Target: CENP-V/GFA domain-containing protein from leotiomyceta (possibly a single domain of it)

Target sequence: MTSGRCMCGELRYEYQGEPLQKALCHCLTCRRLSGSTYTTNILVPEKAYKVTVGSPKTYSTKQDSGMMLTYSFCATCGCTISKIGDAEDFKGIVIVQAGSLDDDAVFKATDPQAELWVSRRVPWLSAMEGRAQMAEFH

Starting minibinder sequence: GDEALYAEFARLLNELSKYMSGDLVRRLKELVAKIKTGKYGEKDVPEYFAASLAMYQIGKKVKSPKAKARFKWIEKVLLMLLMRYLIRKQQ

All structures here were generated by a model, and all effects on binding were predicted from them rather than measured.

## Variant 1: K76Y

Lys76, in helix 4 of the binder, formed a hydrogen bond to the target's His138. K76Y was modeled, and it appeared to impair binding severely compared with the starting design, which remained the baseline. The variant could not be placed reliably on the target, so the tyrosine's contacts were unknown. A neutral, rigid ring may have been a poor substitute for lysine's flexible chain and charged tip.

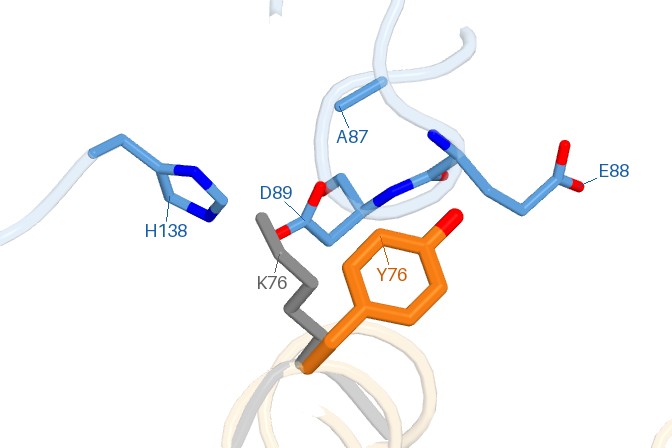
K76Y overlaid on the baseline pose, with the old side chain in gray, the new one in orange, and target residues Ala87, Glu88, Asp89 and His138 in blue. Here and below, any dashes link polar atoms that lie close in one sampled model; the text follows the consensus of the predictions, so the two can differ.

## Variant 2: I87V

I87V shortened a helix 4 side chain that only grazed the target's Leu20, Pro45, Lys91, Gly92 and Ile93. In the prediction, it likely disfavored complex formation by a wide margin. No dependable binding mode emerged, and the light original contacts did not explain so large a cost for one carbon.

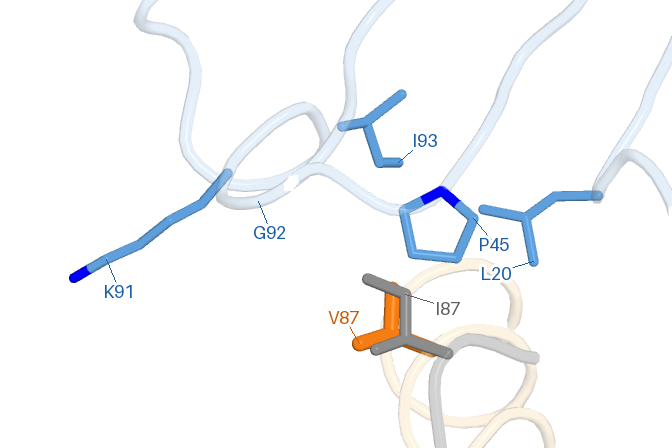
I87V with target residues Leu20, Pro45, Lys91, Gly92 and Ile93.

## Variant 3: F49L

Phe49, in binder helix 3, rested against the target's Ala114, Ala132 and Met134. As a result of F49L, much of the predicted affinity was lost. The model did not settle on a complex. Leucine is also hydrophobic, but it probably lacked the reach and flat surface needed to cover two small alanines and a methionine.

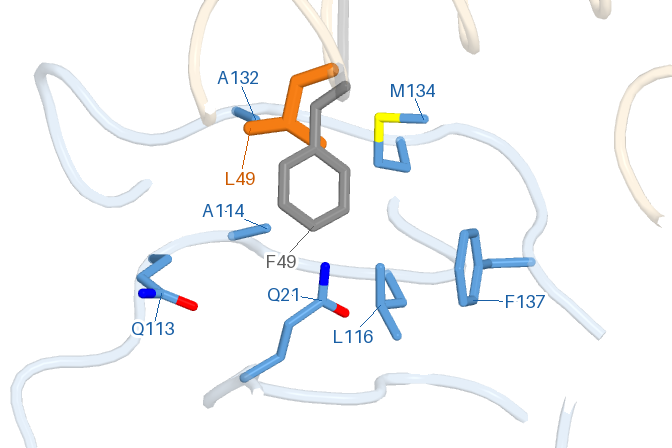
F49L overlaid on the baseline pose, with target residues including Ala114, Ala132 and Met134.

## Variant 4: L79Q

L79Q put a polar amide in helix 4, where leucine had lain against the target's Asp89 and Phe137. The variant showed reduced binding in the prediction. Its position on the target was uncertain, though glutamine would plausibly make a poorer neighbor for an aromatic ring than leucine did.

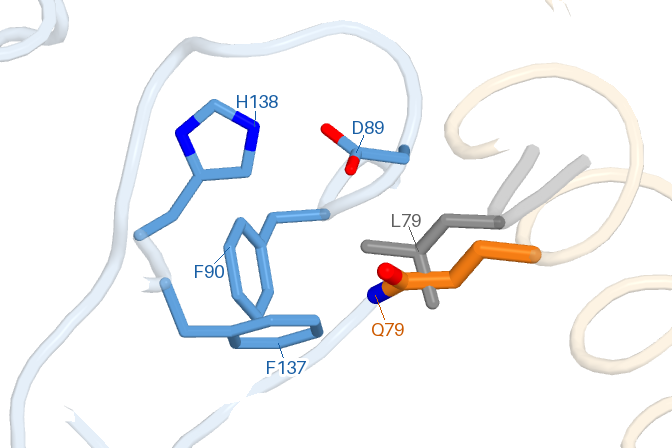
L79Q with target residues Asp89, Phe90, Phe137 and His138.

## Variant 5: I87Q

I87Q replaced the binder isoleucine that skimmed the target surface around Leu20, Pro45 and Ile93. Incorporating it was predicted to reduce affinity sharply. There was no trustworthy complex to inspect. Taken with I87V, the result suggested that this largely nonpolar patch needed both the size and the hydrophobicity of isoleucine.

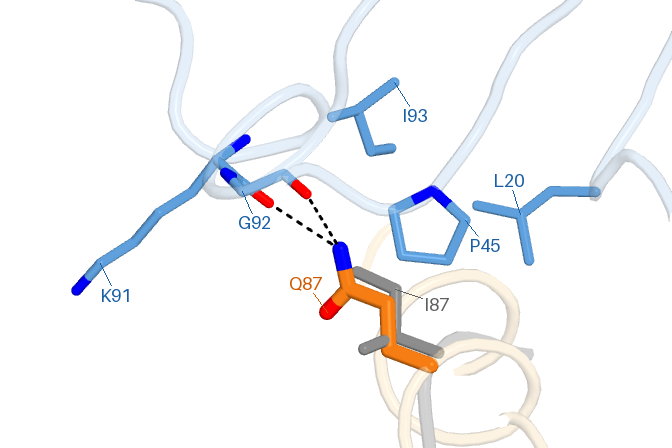
I87Q with target residues Leu20, Pro45, Lys91, Gly92 and Ile93.

## Variant 6: Q90M

Near the end of binder helix 4, Gln90 hydrogen-bonded to the backbone of the target's Glu18 and leaned on its Pro45. When Q90M was modeled, it appeared to weaken binding. The new contacts could not be established. Methionine is similar in length but cannot donate a side-chain hydrogen bond, so losing the backbone link was a plausible cause.

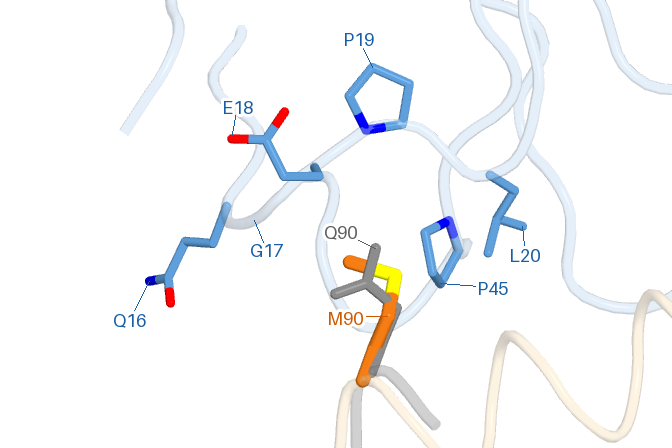
Q90M with target residues Gln16 through Leu20 and Pro45.

## Variant 7: K29E

K29E reversed a charge in binder helix 2, at a position with no consistent contact with the target. The calculation indicated that it strongly disfavored complex formation. No reliable arrangement of the two chains was found, and direct contacts offered no explanation. An effect on the binder's own fold or overall charge was possible.

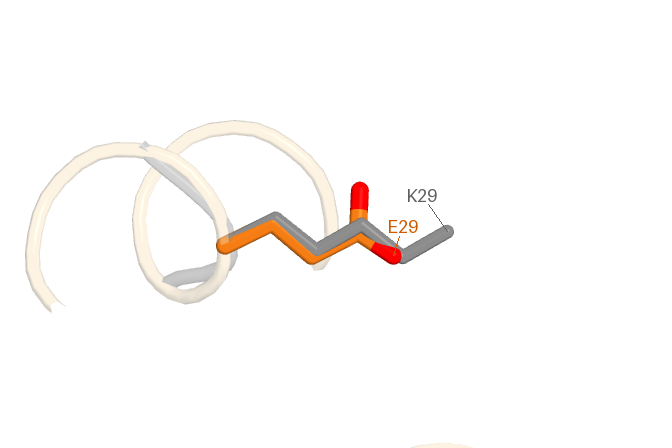
K29E overlaid on the baseline pose, with no target residue near enough to draw.

## Variant 8: S52I

Ser52, in binder helix 3, just brushed the target's Met134. With S52I, predicted affinity fell steeply. The model gave no clear placement for the variant. A bulky, beta-branched side chain may have crowded a spot that had room only for something small, even with a hydrophobic methionine nearby.

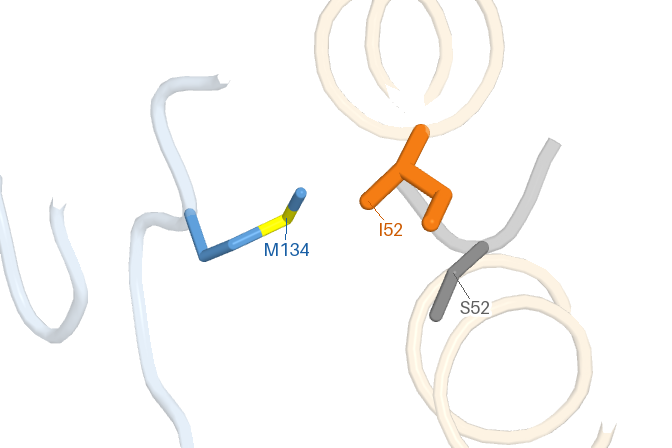
S52I with target residue Met134.

## Variant 9: K76R

K76R kept the positive charge of the binder lysine that hydrogen-bonded to the target's His138. The variant showed greatly reduced binding in the model. Its interface was too uncertain to read. Charge alone was apparently insufficient, and the broad guanidinium group, like the tyrosine ring, may have fitted less well than lysine's compact amine.

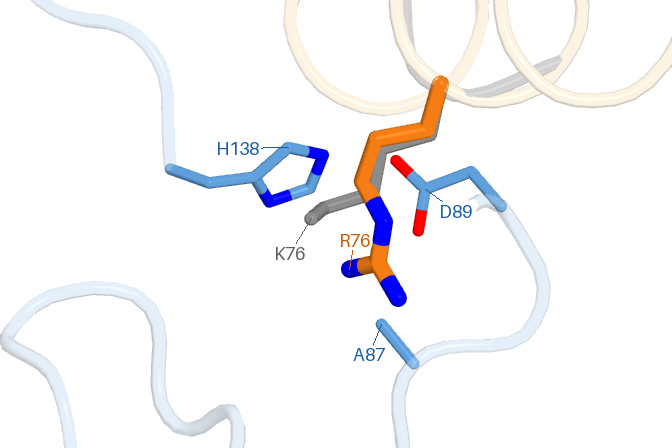
K76R overlaid on the baseline pose, with target residues Ala87, Asp89 and His138.

## Variant 10: L79I

L79I moved the branch point of the binder side chain that touched the target's Asp89 and Phe137. Incorporating it was predicted to lower affinity greatly, and the starting design remained the baseline. No convincing bound structure resulted. Branching nearer the backbone may have drawn nonpolar bulk away from the target or suited the helix less well.

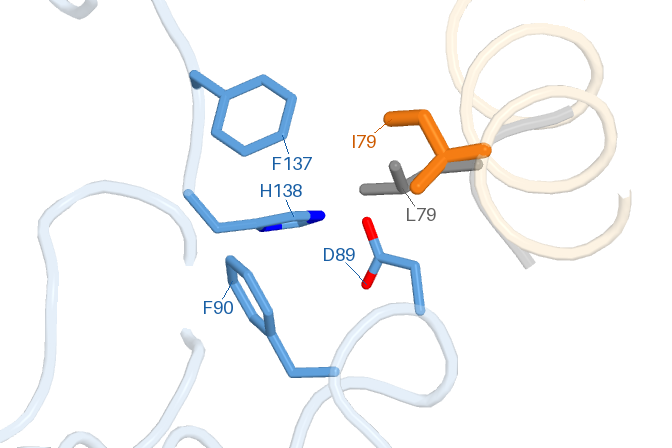
L79I with target residues Asp89, Phe90, Phe137 and His138.

## Variant 11: L53E

Leu53, in binder helix 3, sat against the target's Met134. L53E was modeled, and it appeared to enhance binding greatly, so this variant became the baseline.

Glu53 kept the contact with Met134 and added a hydrogen bond to the backbone of the target's Ala135. Glutamate probably served two purposes here: its methylene groups could lie along the methionine while its carboxylate accepted a hydrogen bond, which a leucine side chain cannot do.

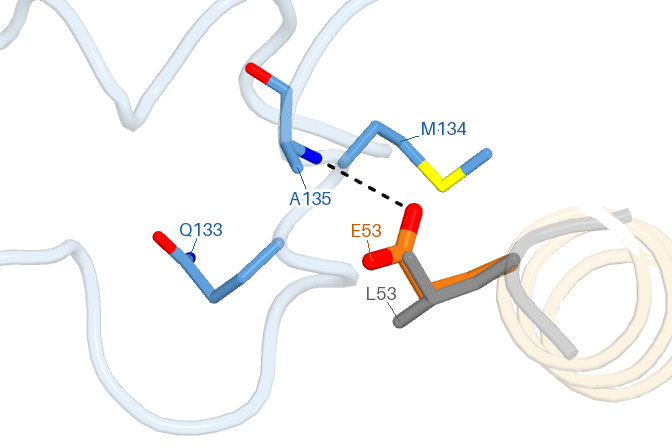
L53E with target residues Gln133, Met134 and Ala135.

## Variant 12: L79F

In the new baseline, binder Leu79 touched the target's Asp89, Phe137 and His138. By the prediction, L79F likely favored complex formation to a large degree, and L53E+L79F became the baseline.

The ring contacted Asp89 and Phe137 and also reached the target's Leu43, Phe90 and Ile93. Nearby, the target's Gln21 traded its contact with binder Met83 for one with binder Phe49. Phenylalanine seemed to fill a hydrophobic pocket that leucine had only partly occupied, consistent with the poor results for glutamine and isoleucine.

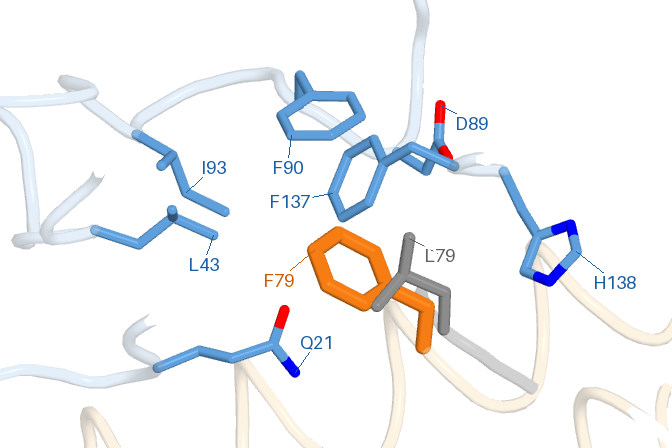
L79F with target residues including Leu43, Asp89, Phe90, Ile93 and Phe137.

## Variant 13: K76N

Binder Lys76 now lay along the target's Asp89 and formed a salt bridge with it. As a result of K76N, a great deal of computed affinity was lost. Asn76 still touched Asp89, but the salt bridge was gone. Contact alone apparently could not replace a long side chain that carried a positive charge to the carboxylate.

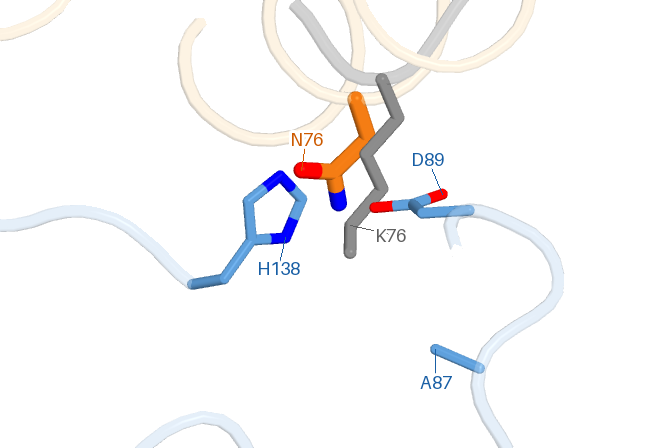
K76N with target residues Ala87, Asp89 and His138.

## Variant 14: K76G

K76G removed the binder side chain that paired with the target's Asp89. The variant showed far weaker predicted binding. Gly76 scarcely reached Asp89, and a renewed contact between binder Met83 and the target's Gln21 did not compensate. Losing the charge pair was the likely cause, and glycine may also have loosened helix 4.

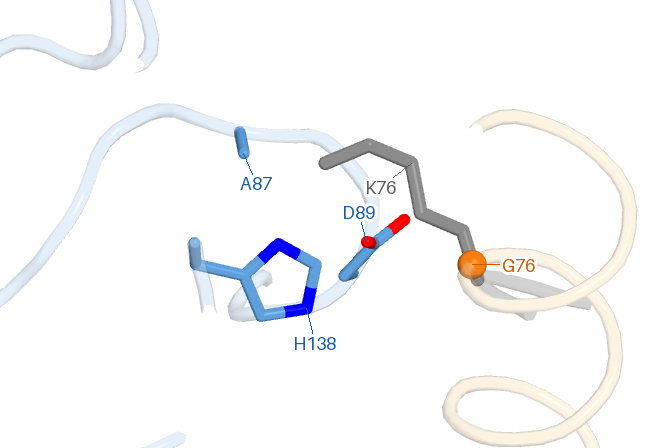
K76G with target residues Ala87, Asp89 and His138.

## Variant 15: E75R

Glu75, in binder helix 4, made no lasting contact with the target. Incorporating E75R was predicted to boost affinity, and L53E+E75R+L79F became the baseline.

Arg75 lay against the target's His138 and hydrogen-bonded to its backbone. Elsewhere, binder Gln90 gained a contact with the target's Gly17, while binder Tyr56 lost its hydrogen bond to the target's Glu136. Arginine's length and hydrogen-bond donors probably let it engage the end of the target chain as glutamate could not.

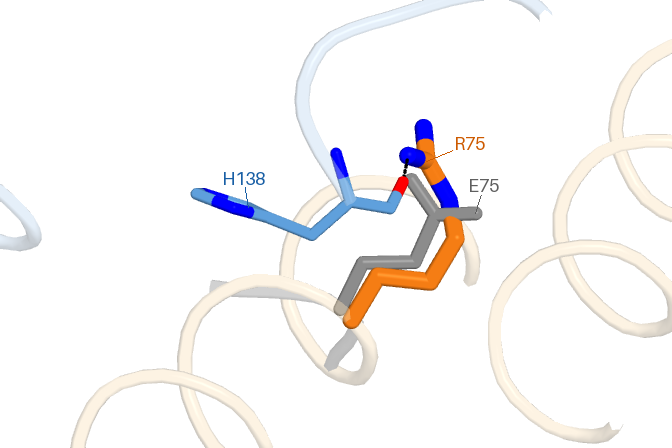
E75R with target residue His138.

## Variant 16: M80L

Met80, in binder helix 4, stretched across the target's Glu88 and Asp89. Once modeled, M80L appeared to impair binding. Leu80 touched the same residues, and binder Tyr56 regained its hydrogen bond to the target's Glu136, so the contacts did not account for the decline. Unbranched methionine may simply have followed the surface more closely.

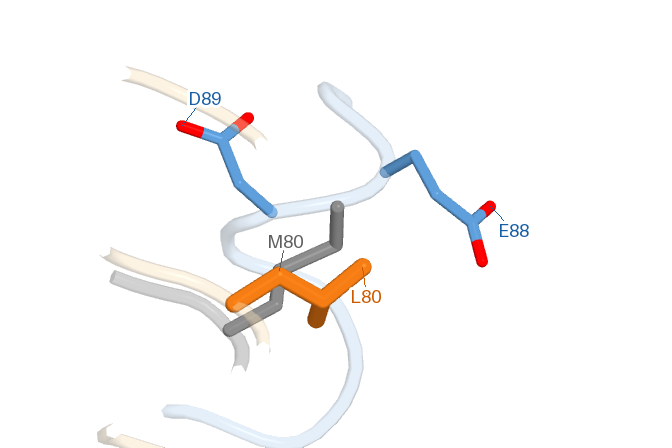
M80L with target residues Glu88 and Asp89.

## Variant 17: F79A

In this baseline, binder Phe79 nestled among the target's Leu43, Asp89, Phe90, Ile93 and His138. With F79A, predicted affinity dropped sharply.

Ala79 touched only Asp89. Binder Phe49 also lost the target's Gln21 and Gln113, and binder Arg75 lost its backbone hydrogen bond to His138. Restored contacts from binder Tyr56 and Met83 to the target's Glu136 and Gln21, respectively, did not offset this. Emptying the pocket seemed to unsettle neighboring parts of the interface as well.

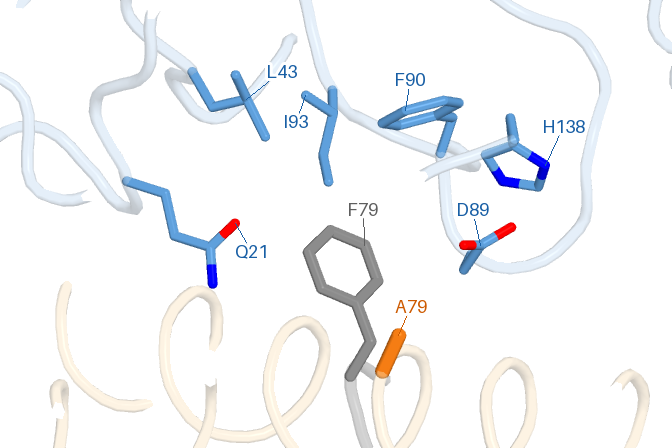
F79A with target residues Gln21, Leu43, Asp89, Phe90, Ile93 and His138.

## Variant 18: L86Q

L86Q introduced an amide in helix 4, where leucine had contacted the target's Leu20. The variant showed essentially unchanged predicted binding, and the mutation was not carried forward. Gln86 stayed against Leu20 and added a hydrogen bond to its backbone. That bond may have just balanced the reduced hydrophobic surface and the cost of stripping water from the amide.

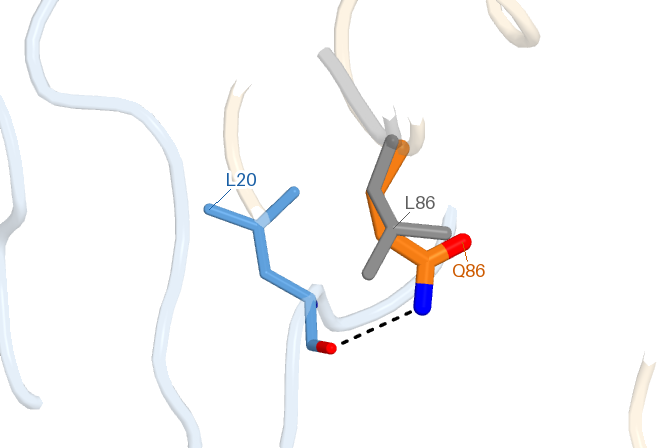
L86Q with target residue Leu20.

## Variant 19: F79E

F79E substituted a carboxylate for the binder ring that met the target's Leu43, Asp89, Phe90, Ile93 and His138. Incorporating it was predicted to reduce affinity severely.

Glu79 touched the target's Asp89 and Phe137, bringing its negative charge close to that of Asp89. Binder Phe49 lost the target's Gln113, binder Gln90 lost the target's Gly17, and binder Arg75 lost its hydrogen bond. The binder's Tyr56 and Met83 regained the same contacts as in F79A. Charge repulsion probably compounded the loss of hydrophobic burial.

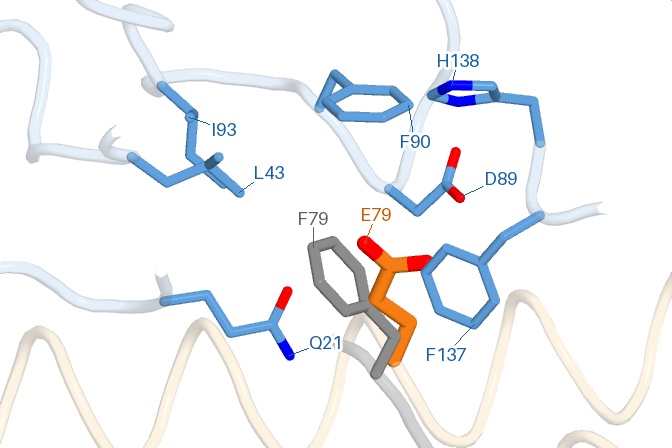
F79E with target residues including Leu43, Asp89, Phe90, Ile93 and Phe137.

## Best design

L53E+E75R+L79F ranked highest. It was predicted to bind far better than the starting design, and its interface was modeled with confidence.

Final sequence: GDEALYAEFARLLNELSKYMSGDLVRRLKELVAKIKTGKYGEKDVPEYFAASEAMYQIGKKVKSPKAKARFKWIRKVLFMLLMRYLIRKQQ

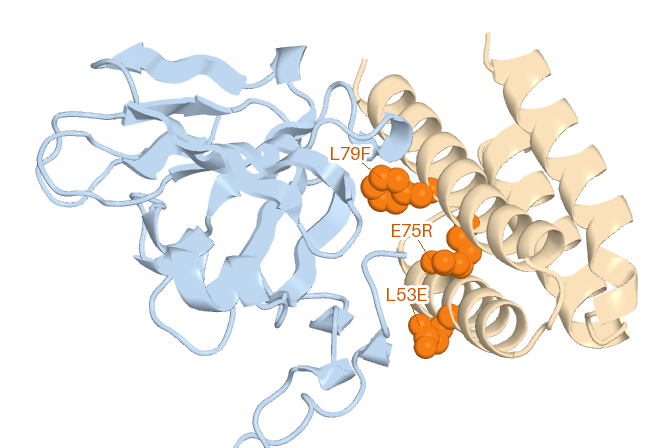
The whole final complex, with the target in pale blue, the binder in pale orange and the side chains of L53E+E75R+L79F as orange spheres.

## What the predictions favored

Binder helices 3 and 4 carried the interface, each with an important aromatic residue. The predictions favored phenylalanine at 79, reaching the target's Leu43, Phe90 and Ile93, and at 49, covering its Ala114, Ala132 and Met134. They also preferred flexible methionine at 80, over the target's Glu88 and Asp89, and isoleucine at 87, beside its Leu20 and Pro45.

Around these, long polar side chains that could hydrogen-bond to the target's backbone were favored: glutamate at 53 for Ala135, arginine at 75 for His138 and glutamine at 90 for Glu18. Binder position 76, next to the target's Asp89, did best with lysine, while position 86 accepted either leucine or glutamine.

The predictions argued against small or polar residues at binder position 79, especially an acid close to the target's Asp89, and against shortening Lys76. They also disfavored isoleucine at 52 or 79, tyrosine or arginine at 76, and glutamate at 29. Those cautions, like the preferences at 49, 87 and 90, came from variants of the starting design that gave no reliable complex, so they may partly have reflected an easily disturbed starting interface.